# Shaping a minibinder against a DUF4180 protein

The target, a DUF4180 domain-containing protein from Rhodobacterales: MIRTHADLMDLIGNAAYGREPRLVRDKTDFAPEFWNLRSGLLGELTQKLTNYGLTLHLTGDFSGEAAGSRALHDFFVETQRTGPVTLETPIR

The starting binder, 64 residues long: MELTEEDRKFIEEYKKEDPEEAIIGIIMRLKQGIKPERLSMYMKVLKVFEKQNPERFKKIVEKV

Folding the sequences together gives this model.
Amino acid sequence: MIRTHADLMDLIGNAAYGREPRLVRDKTDFAPEFWNLRSGLLGELTQKLTNYGLTLHLTGDFSGEAAGSRALHDFFVETQRTGPVTLETPIR
Amino acid sequence: MELTEEDRKFIEEYKKEDPEEAIIGIIMRLKQGIKPERLSMYMKVLKVFEKQNPERFKKIVEKV
């Protein structure tokens, strides 16, 4: 499970040096606080993906999280077009 | 500050949110780059939050 800053750096480092620029992960591979914008973890994730030229495709259902947070909703909607994060099940 | 109907609705939606989540989310989007037409709307929301509580706004911006 990706829970801490160190776990995040391991994910990014392995992808960057492993010649796998397109990551696929499930919602549950991350600790729940990633989807709470106040943690800062999602922000750091997206910044690192962009900086290293990586993308992340997320499986799982984020409709509940998006319904509870307009800022998260807008992030998921907008990131679909611009990257670096895409959702298997897009938010409307 | 000049507000369109669209601006007013956009601001109202963000005012319903937890201010910390709203401000962090907007700053996150600004760092990633935004289409010019959406930049103005986000900046207006940030201005509303800043005027509402400058100390809180400053603390949140420092964390991002």

The target site combines a hydrophobic patch (Leu37, Leu42, Ala71, Phe75) with polar Thr46 and Ser69 and charged Arg38, Arg70, Asp74, Glu78 and Arg81. The binder lays helix 2 across the patch, while helix 1 meets target Arg70 and helix 3 reaches target Glu78. All structures and outcomes here are computed predictions, so real binding may differ.

## Polar contacts around the patch

Step 1. What happens when binder Glu17 and Glu21 both change to His, and Gln32 to Thr?

Result: The variant ranks lower than the starting design, and no reliable placement is found for it. Originally, Glu17 hydrogen-bonds to the backbone of target Arg70, Glu21 to target Ser69, and Gln32 to target Thr46. Side chains of different reach may miss these partners, but their effects cannot be separated.

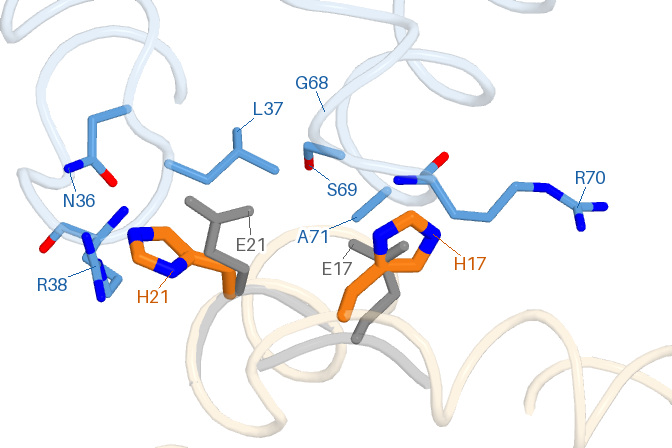
Glu17 to His and Glu21 to His, overlaid on the earlier pose near target Ser69 and Arg70, with old side chains gray, new ones orange and target residues blue. Throughout, dashed lines are the polar contacts of just the one model drawn; only those that persist from model to model count as bonds in the text.

Step 2. How does the binder fare with Tyr42 to Lys in helix 3?

Result: The substitution is predicted to be harmful. Tyr42 rests against target Glu78 and hydrogen-bonds to it. Lysine could in principle pair with that acid, yet the binder's position becomes uncertain, suggesting that opposite charge does not replace the ring and its hydroxyl.

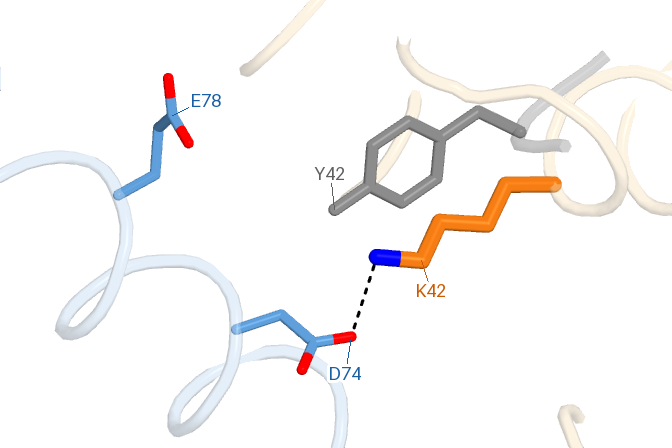
Tyr42 to Lys, beside target Asp74 and Glu78.

Step 3. What about binder Glu13 to Ser, Glu21 to Arg and Arg38 to Lys?

Result: The modelled interface deteriorates, leaving no dependable arrangement. In the starting design, Glu13 forms a salt bridge with target Arg70, and binder Arg38 forms one with target Glu78. Serine cannot keep the first, and arginine at position 21 would bring positive charge toward target Arg38. Either could contribute.

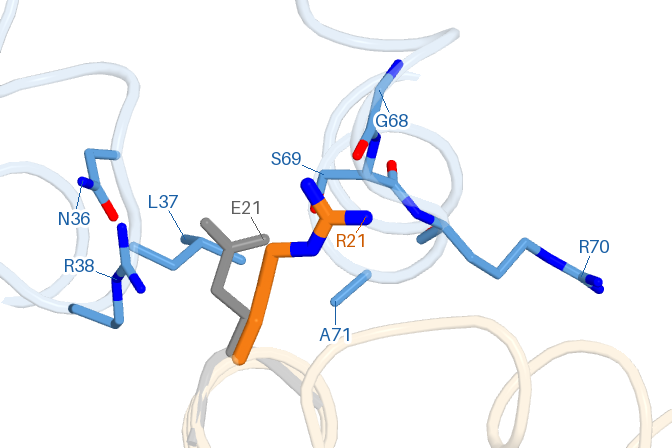
Glu21 to Arg, overlaid on the earlier pose near target Leu37, Arg38 and Ser69.

Step 4. What follows from binder Tyr14 to Phe, Glu20 to Ile and Arg29 to Glu?

Result: This combination is computed to be unfavorable, and its contacts are unresolved. Phenylalanine lacks the hydroxyl that Tyr14 offers target Asp74, and isoleucine removes an acid beside target Arg38. Reversing Arg29's charge could also turn its salt bridge with target Glu78 into repulsion.

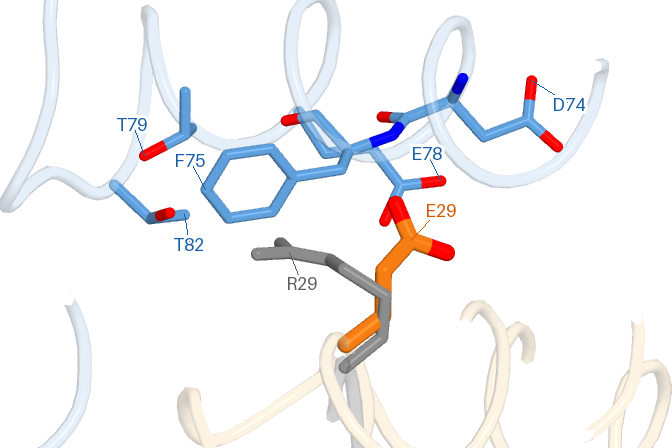
Arg29 to Glu, overlaid on the earlier pose near target Phe75 and Glu78.

Step 5. How does binder Tyr42 to Lys behave alongside Asp18 to Arg?

Result: The pair is predicted to bind worse, with no trustworthy pose. Lys42 is already unfavorable alone. Asp18, in the first loop, only grazes target Arg38; an arginine there might be repelled, though this step cannot show it.

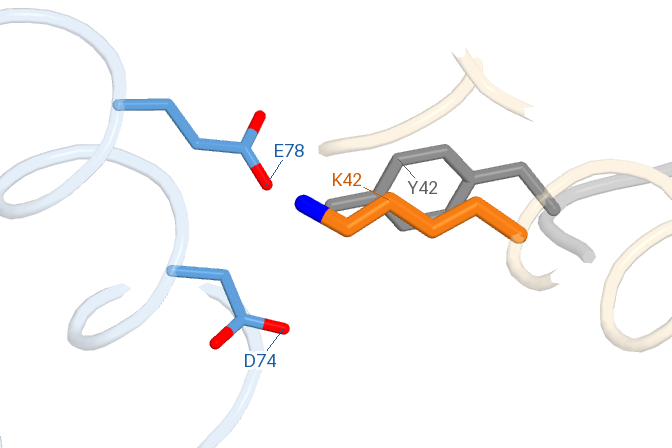
Tyr42 to Lys, overlaid on the earlier pose beside target Asp74 and Glu78.

Step 6. What if binder Tyr42 to Lys comes with Phe10 to Ser and Lys35 to Trp?

Result: The design ranks lower and cannot be placed with confidence. Phe10 only brushes target Arg70 and Asp74, while Lys35 sits near the similarly charged target Arg81. Removing that charge could ease repulsion, but any benefit may be masked by the loss of Tyr42.

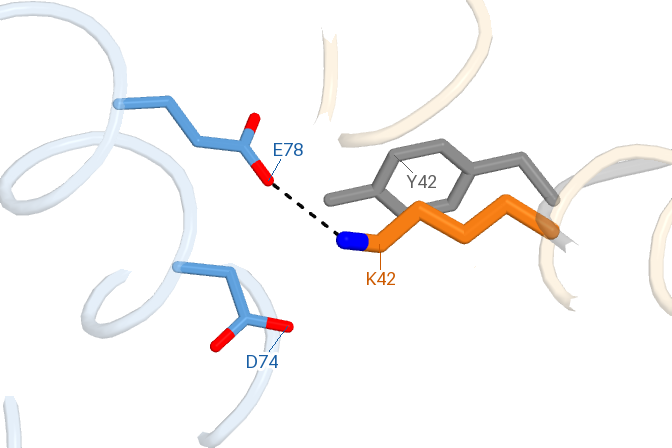
Tyr42 to Lys, with target Asp74 and Glu78.

## The first loop and its neighbors

Step 7. What does binder Asp18 to Val do alone?

Result: It is computed to be unfavorable, and the pose becomes uncertain. Asp18's faint contact with target Arg38 hardly explains this. Its charge may matter at a distance, or the loop may accommodate branched valine poorly.

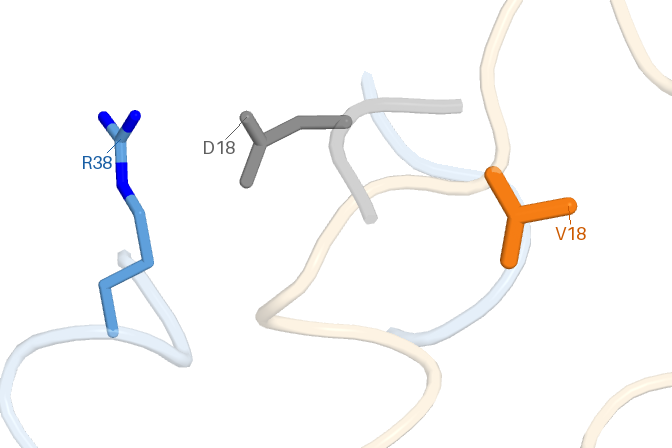
Asp18 to Val, overlaid on the earlier pose near target Arg38.

Step 8. How does binder Glu21 to Leu affect the interface?

Result: The modelled interface deteriorates, and no clear binding position emerges. Glu21, in helix 2, lies against target Leu37 and Arg38 and hydrogen-bonds to target Ser69. Leucine offers nonpolar surface but cannot make that bond, so the acidic tip probably matters.

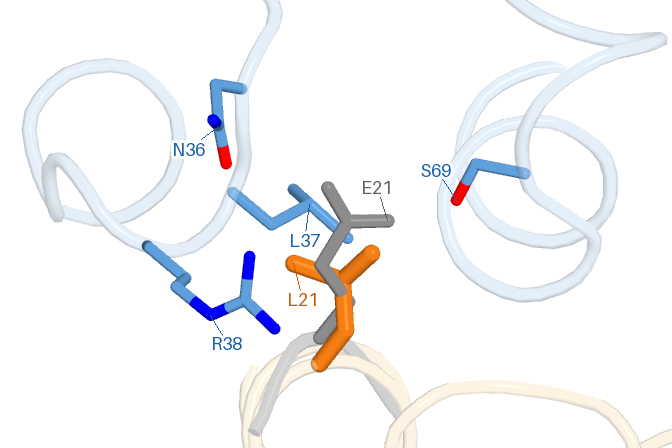
Glu21 to Leu, near target Leu37, Arg38 and Ser69.

Step 9. Where do binder Phe10 to Met and Asp18 to Gln lead?

Result: Together they are predicted to be harmful, leaving the complex poorly defined. Both original residues make only glancing contact, which offers little explanation. As in step 7, position 18 loses its charge, although removing the Phe10 ring may also matter.

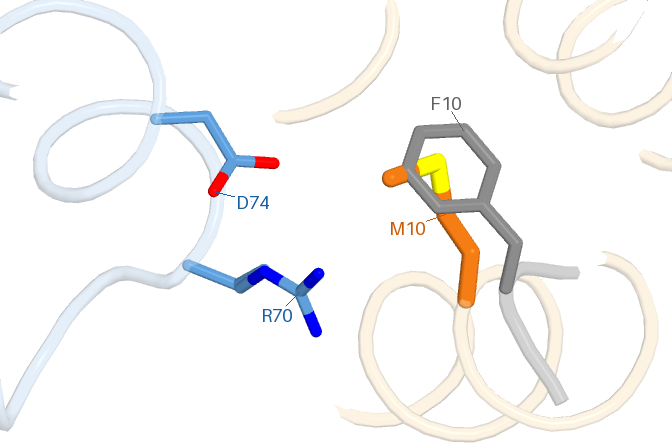
Phe10 to Met, near target Arg70 and Asp74.

## The end of helix 2 and the following loop

Step 10. What comes of binder Asp18 to Phe, Glu20 to Asp and Gln32 to Tyr?

Result: The variant is predicted to bind worse, so the starting design remains the best design so far. With no reliable pose, the causes are conjecture: Asp18 is gone, the shorter Asp20 may not reach target Arg38, and tyrosine may crowd the spot where Gln32 bonds to target Thr46.

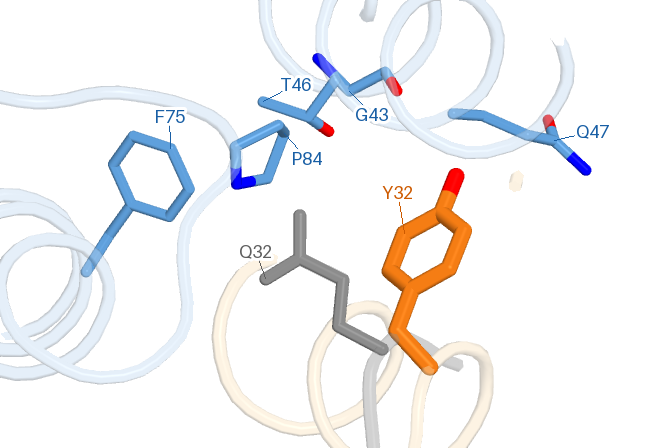
Gln32 to Tyr, overlaid on the earlier pose near target Thr46, Gln47 and Phe75.

Step 11. What is the effect of binder Gln32 to Ala?

Result: The modelled interface improves, and Ala32 is carried forward. The side-chain hydrogen bond to target Thr46 disappears, but alanine nestles against that residue and its backbone bonds to target Thr50. Binder Ile34 gains contact with target Phe75 and Thr79, and binder Glu20 forms a salt bridge with target Arg38. Binder Lys35 is no longer close to target Arg81, while binder Arg38 loses its bridge to target Glu78. The small side chain may let the binder settle differently.

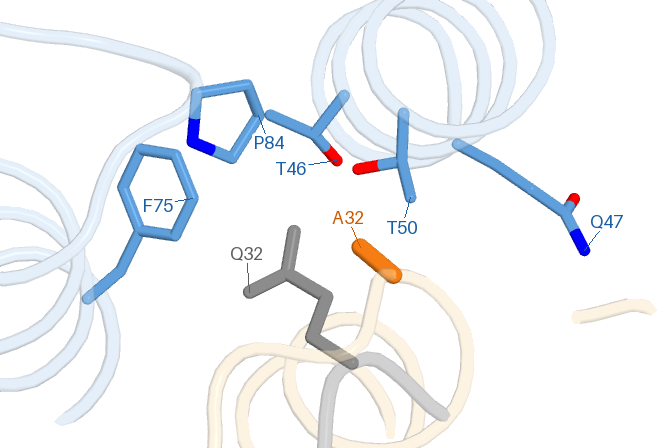
Gln32 to Ala, beside target Thr46 and Thr50.

Step 12. What if binder Ile24, Ile34 and Glu37 each change to Gln?

Result: The design ranks far lower than the best design so far and lacks a credible pose. Before the change, Ile24 touches target Leu37, Ile34 lies against target Phe75, Glu78, Thr79 and Pro84, and Glu37 pairs with target Arg81. Polar, neutral glutamine probably substitutes poorly for both nonpolar packing and a salt bridge.

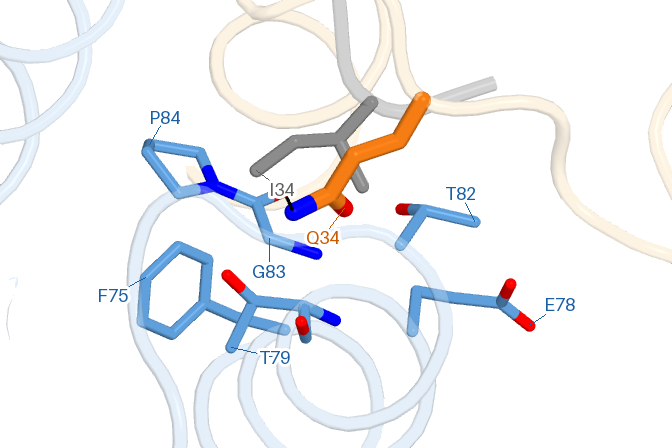
Ile34 to Gln, among target Phe75, Thr79 and Pro84.

## Helix 2 and the flanking helices

Step 13. How do binder Glu13 to Ala, Ala22 to Phe and Gly25 to Met fare together?

Result: The design is predicted to bind far better, and all three are carried forward. Each position previously just skims the target. Now Ala13 meets target Arg70, Phe22 covers target Arg70 and Ala71, and Met25 reaches target Leu37, Asp74 and Phe75, plausibly filling space that glycine leaves empty. Binder Arg29 adds hydrogen bonds to target Thr82 and the Gly83 backbone, while binder Tyr14 loses its contacts. No single substitution can be credited.

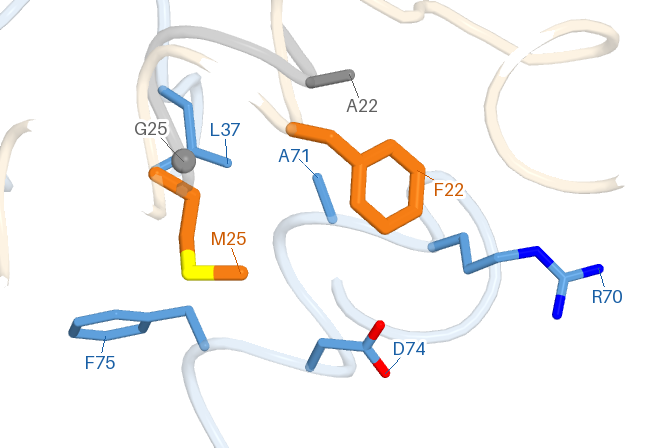
Gly25 to Met and Ala22 to Phe, near target Leu37, Arg70, Ala71 and Phe75.

Step 14. What happens with binder Tyr14 to Arg, Arg29 to Leu and Val64 to Ile?

Result: The modelled interface deteriorates sharply. Arg14 gains a salt bridge with target Asp74 but sits close to positive target Arg70. Leu29 still touches target Phe75 and Glu78, yet loses the hydrogen bonds to target Thr82 and Gly83. Position 64 has no lasting contact either way. Repulsion and lost bonds are both possible causes.

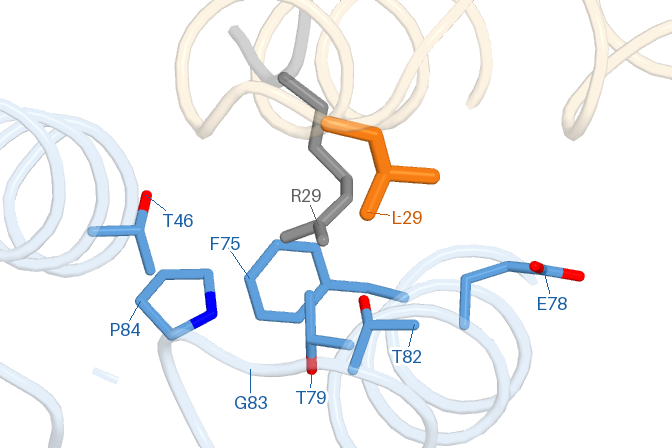
Arg29 to Leu, near target Phe75, Glu78, Thr82 and Gly83.

Step 15. And binder Tyr14 to Arg with Lys15 to Leu?

Result: This pair is computed to be strongly unfavorable. Arg14 again bridges to target Asp74 while crowding target Arg70, and position 15 makes no steady contact before or after. Arg14 is the shared suspect in this step and the previous one, although neither tests it alone.

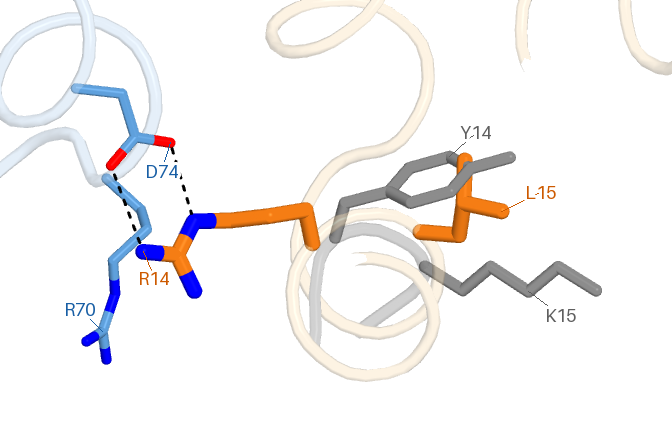
Tyr14 to Arg and Lys15 to Leu, with target Arg70 and Asp74.

Step 16. What does binder Met41 to Asp, in helix 3, do?

Result: It is predicted to be very harmful. Neither residue holds a target contact, so the effect seems indirect. Binder Met25 loses touch with target Asp74, binder Pro36 leaves target Glu78, and binder Glu37 now lies near that same acid. Methionine may help support the binder's own shape.

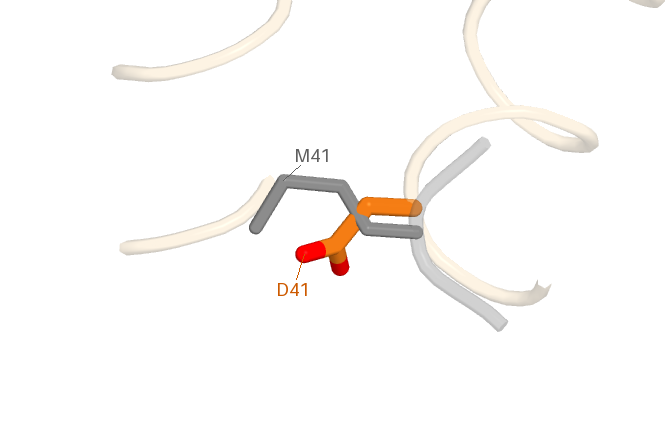
Met41 to Asp, with no target residue near enough to draw.

Step 17. How does binder Arg29 to Leu fare with Leu46 to Lys?

Result: The pair is predicted to be harmless, ranking about the same, and is not kept. Leu29 again touches target Phe75 and Glu78 without arginine's hydrogen bonds, while binder position 46 has no steady contact. New contacts from binder Ala32 to target Thr46 and Thr50 may compensate. This points further toward Arg14 as the problem in step 14.

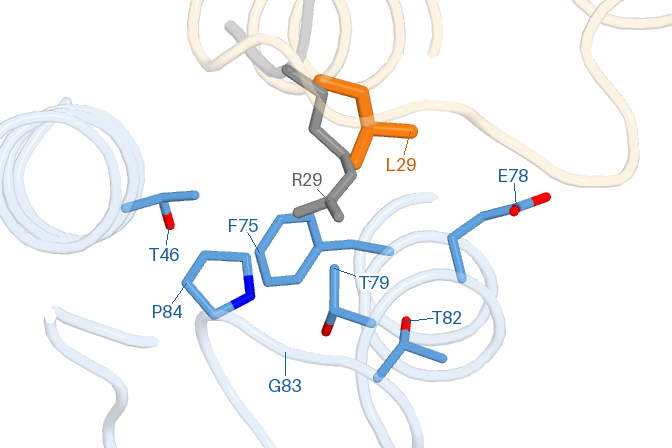
Arg29 to Leu, with target Phe75, Glu78 and Thr79.

Step 18. What follows from binder Phe22 to Ala and Ala32 to Gln?

Result: The design ranks higher, and both reversions are kept. Ala22 gives up the ring's contact with target Arg70 and only grazes target Ala71. Where Ala32 touches target Gln47, Gln32 hydrogen-bonds to target Thr46. Binder Tyr14 returns to target Arg70 and Asp74, suggesting that Phe22 had displaced it. Given step 11, either the preference at position 32 depends on its surroundings or removing Phe22 supplies the gain.

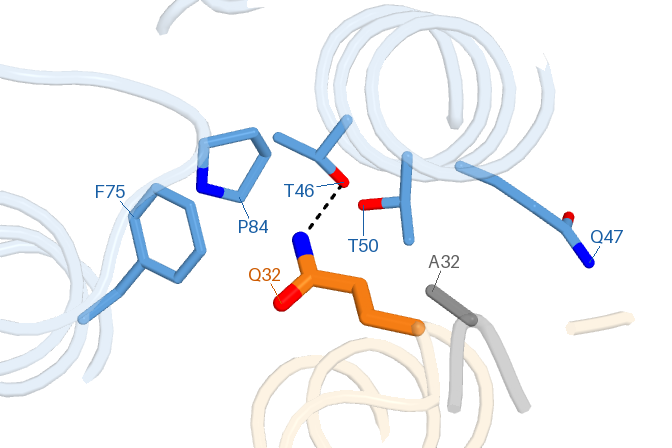
Ala32 to Gln, near target Thr46, Gln47 and Thr50.

## The whole interface

The best design overall comes from step 18: MELTEEDRKFIEAYKKEDPEEAIIMIIMRLKQGIKPERLSMYMKVLKVFEKQNPERFKKIVEKV

It ranks far higher than the start, with a confidently predicted interface. Only Glu13 to Ala and Gly25 to Met remain. Met25's contacts make it the likelier contributor, but neither substitution is tested alone.

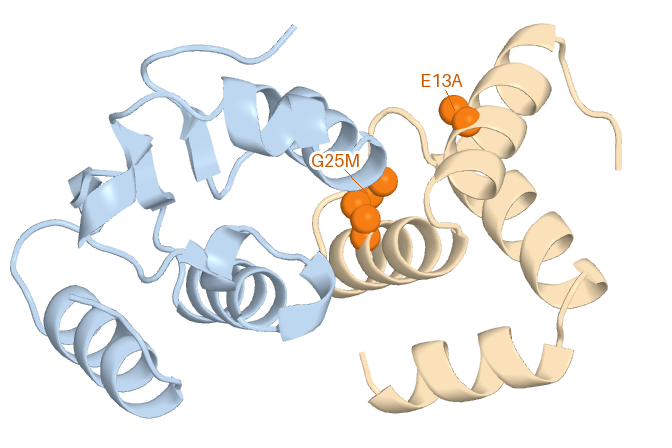
The final complex, with the target pale blue, the binder pale orange and side chains that differ from the start as orange spheres.

The predictions favor a nonpolar face on binder helix 2, where Ile24, Met25 and Met28 together cover the target patch around Leu37 and Phe75. Around it they favor binder acids: Glu17 at the backbone of target Arg70, Asp18 and Glu20 at target Arg38, Glu21 at target Ser69, and Glu37 at target Arg81. Binder Tyr14 and Tyr42 supply hydroxyl-bearing rings for target Asp74 and Glu78.

There is more latitude at binder position 32, where glutamine or alanine can meet target Thr46, and perhaps at 29, where arginine bonds to target Glu78, Thr82 and Gly83 but leucine is tolerated in one pairing.

In the binder, the predictions argue against Val18, Leu21, Asp41 and Lys42, each unfavorable alone. Combined substitutions also caution against arginine at 14, a bulky ring at 22 that may displace Tyr14, and polar replacements for Ile24 and Ile34.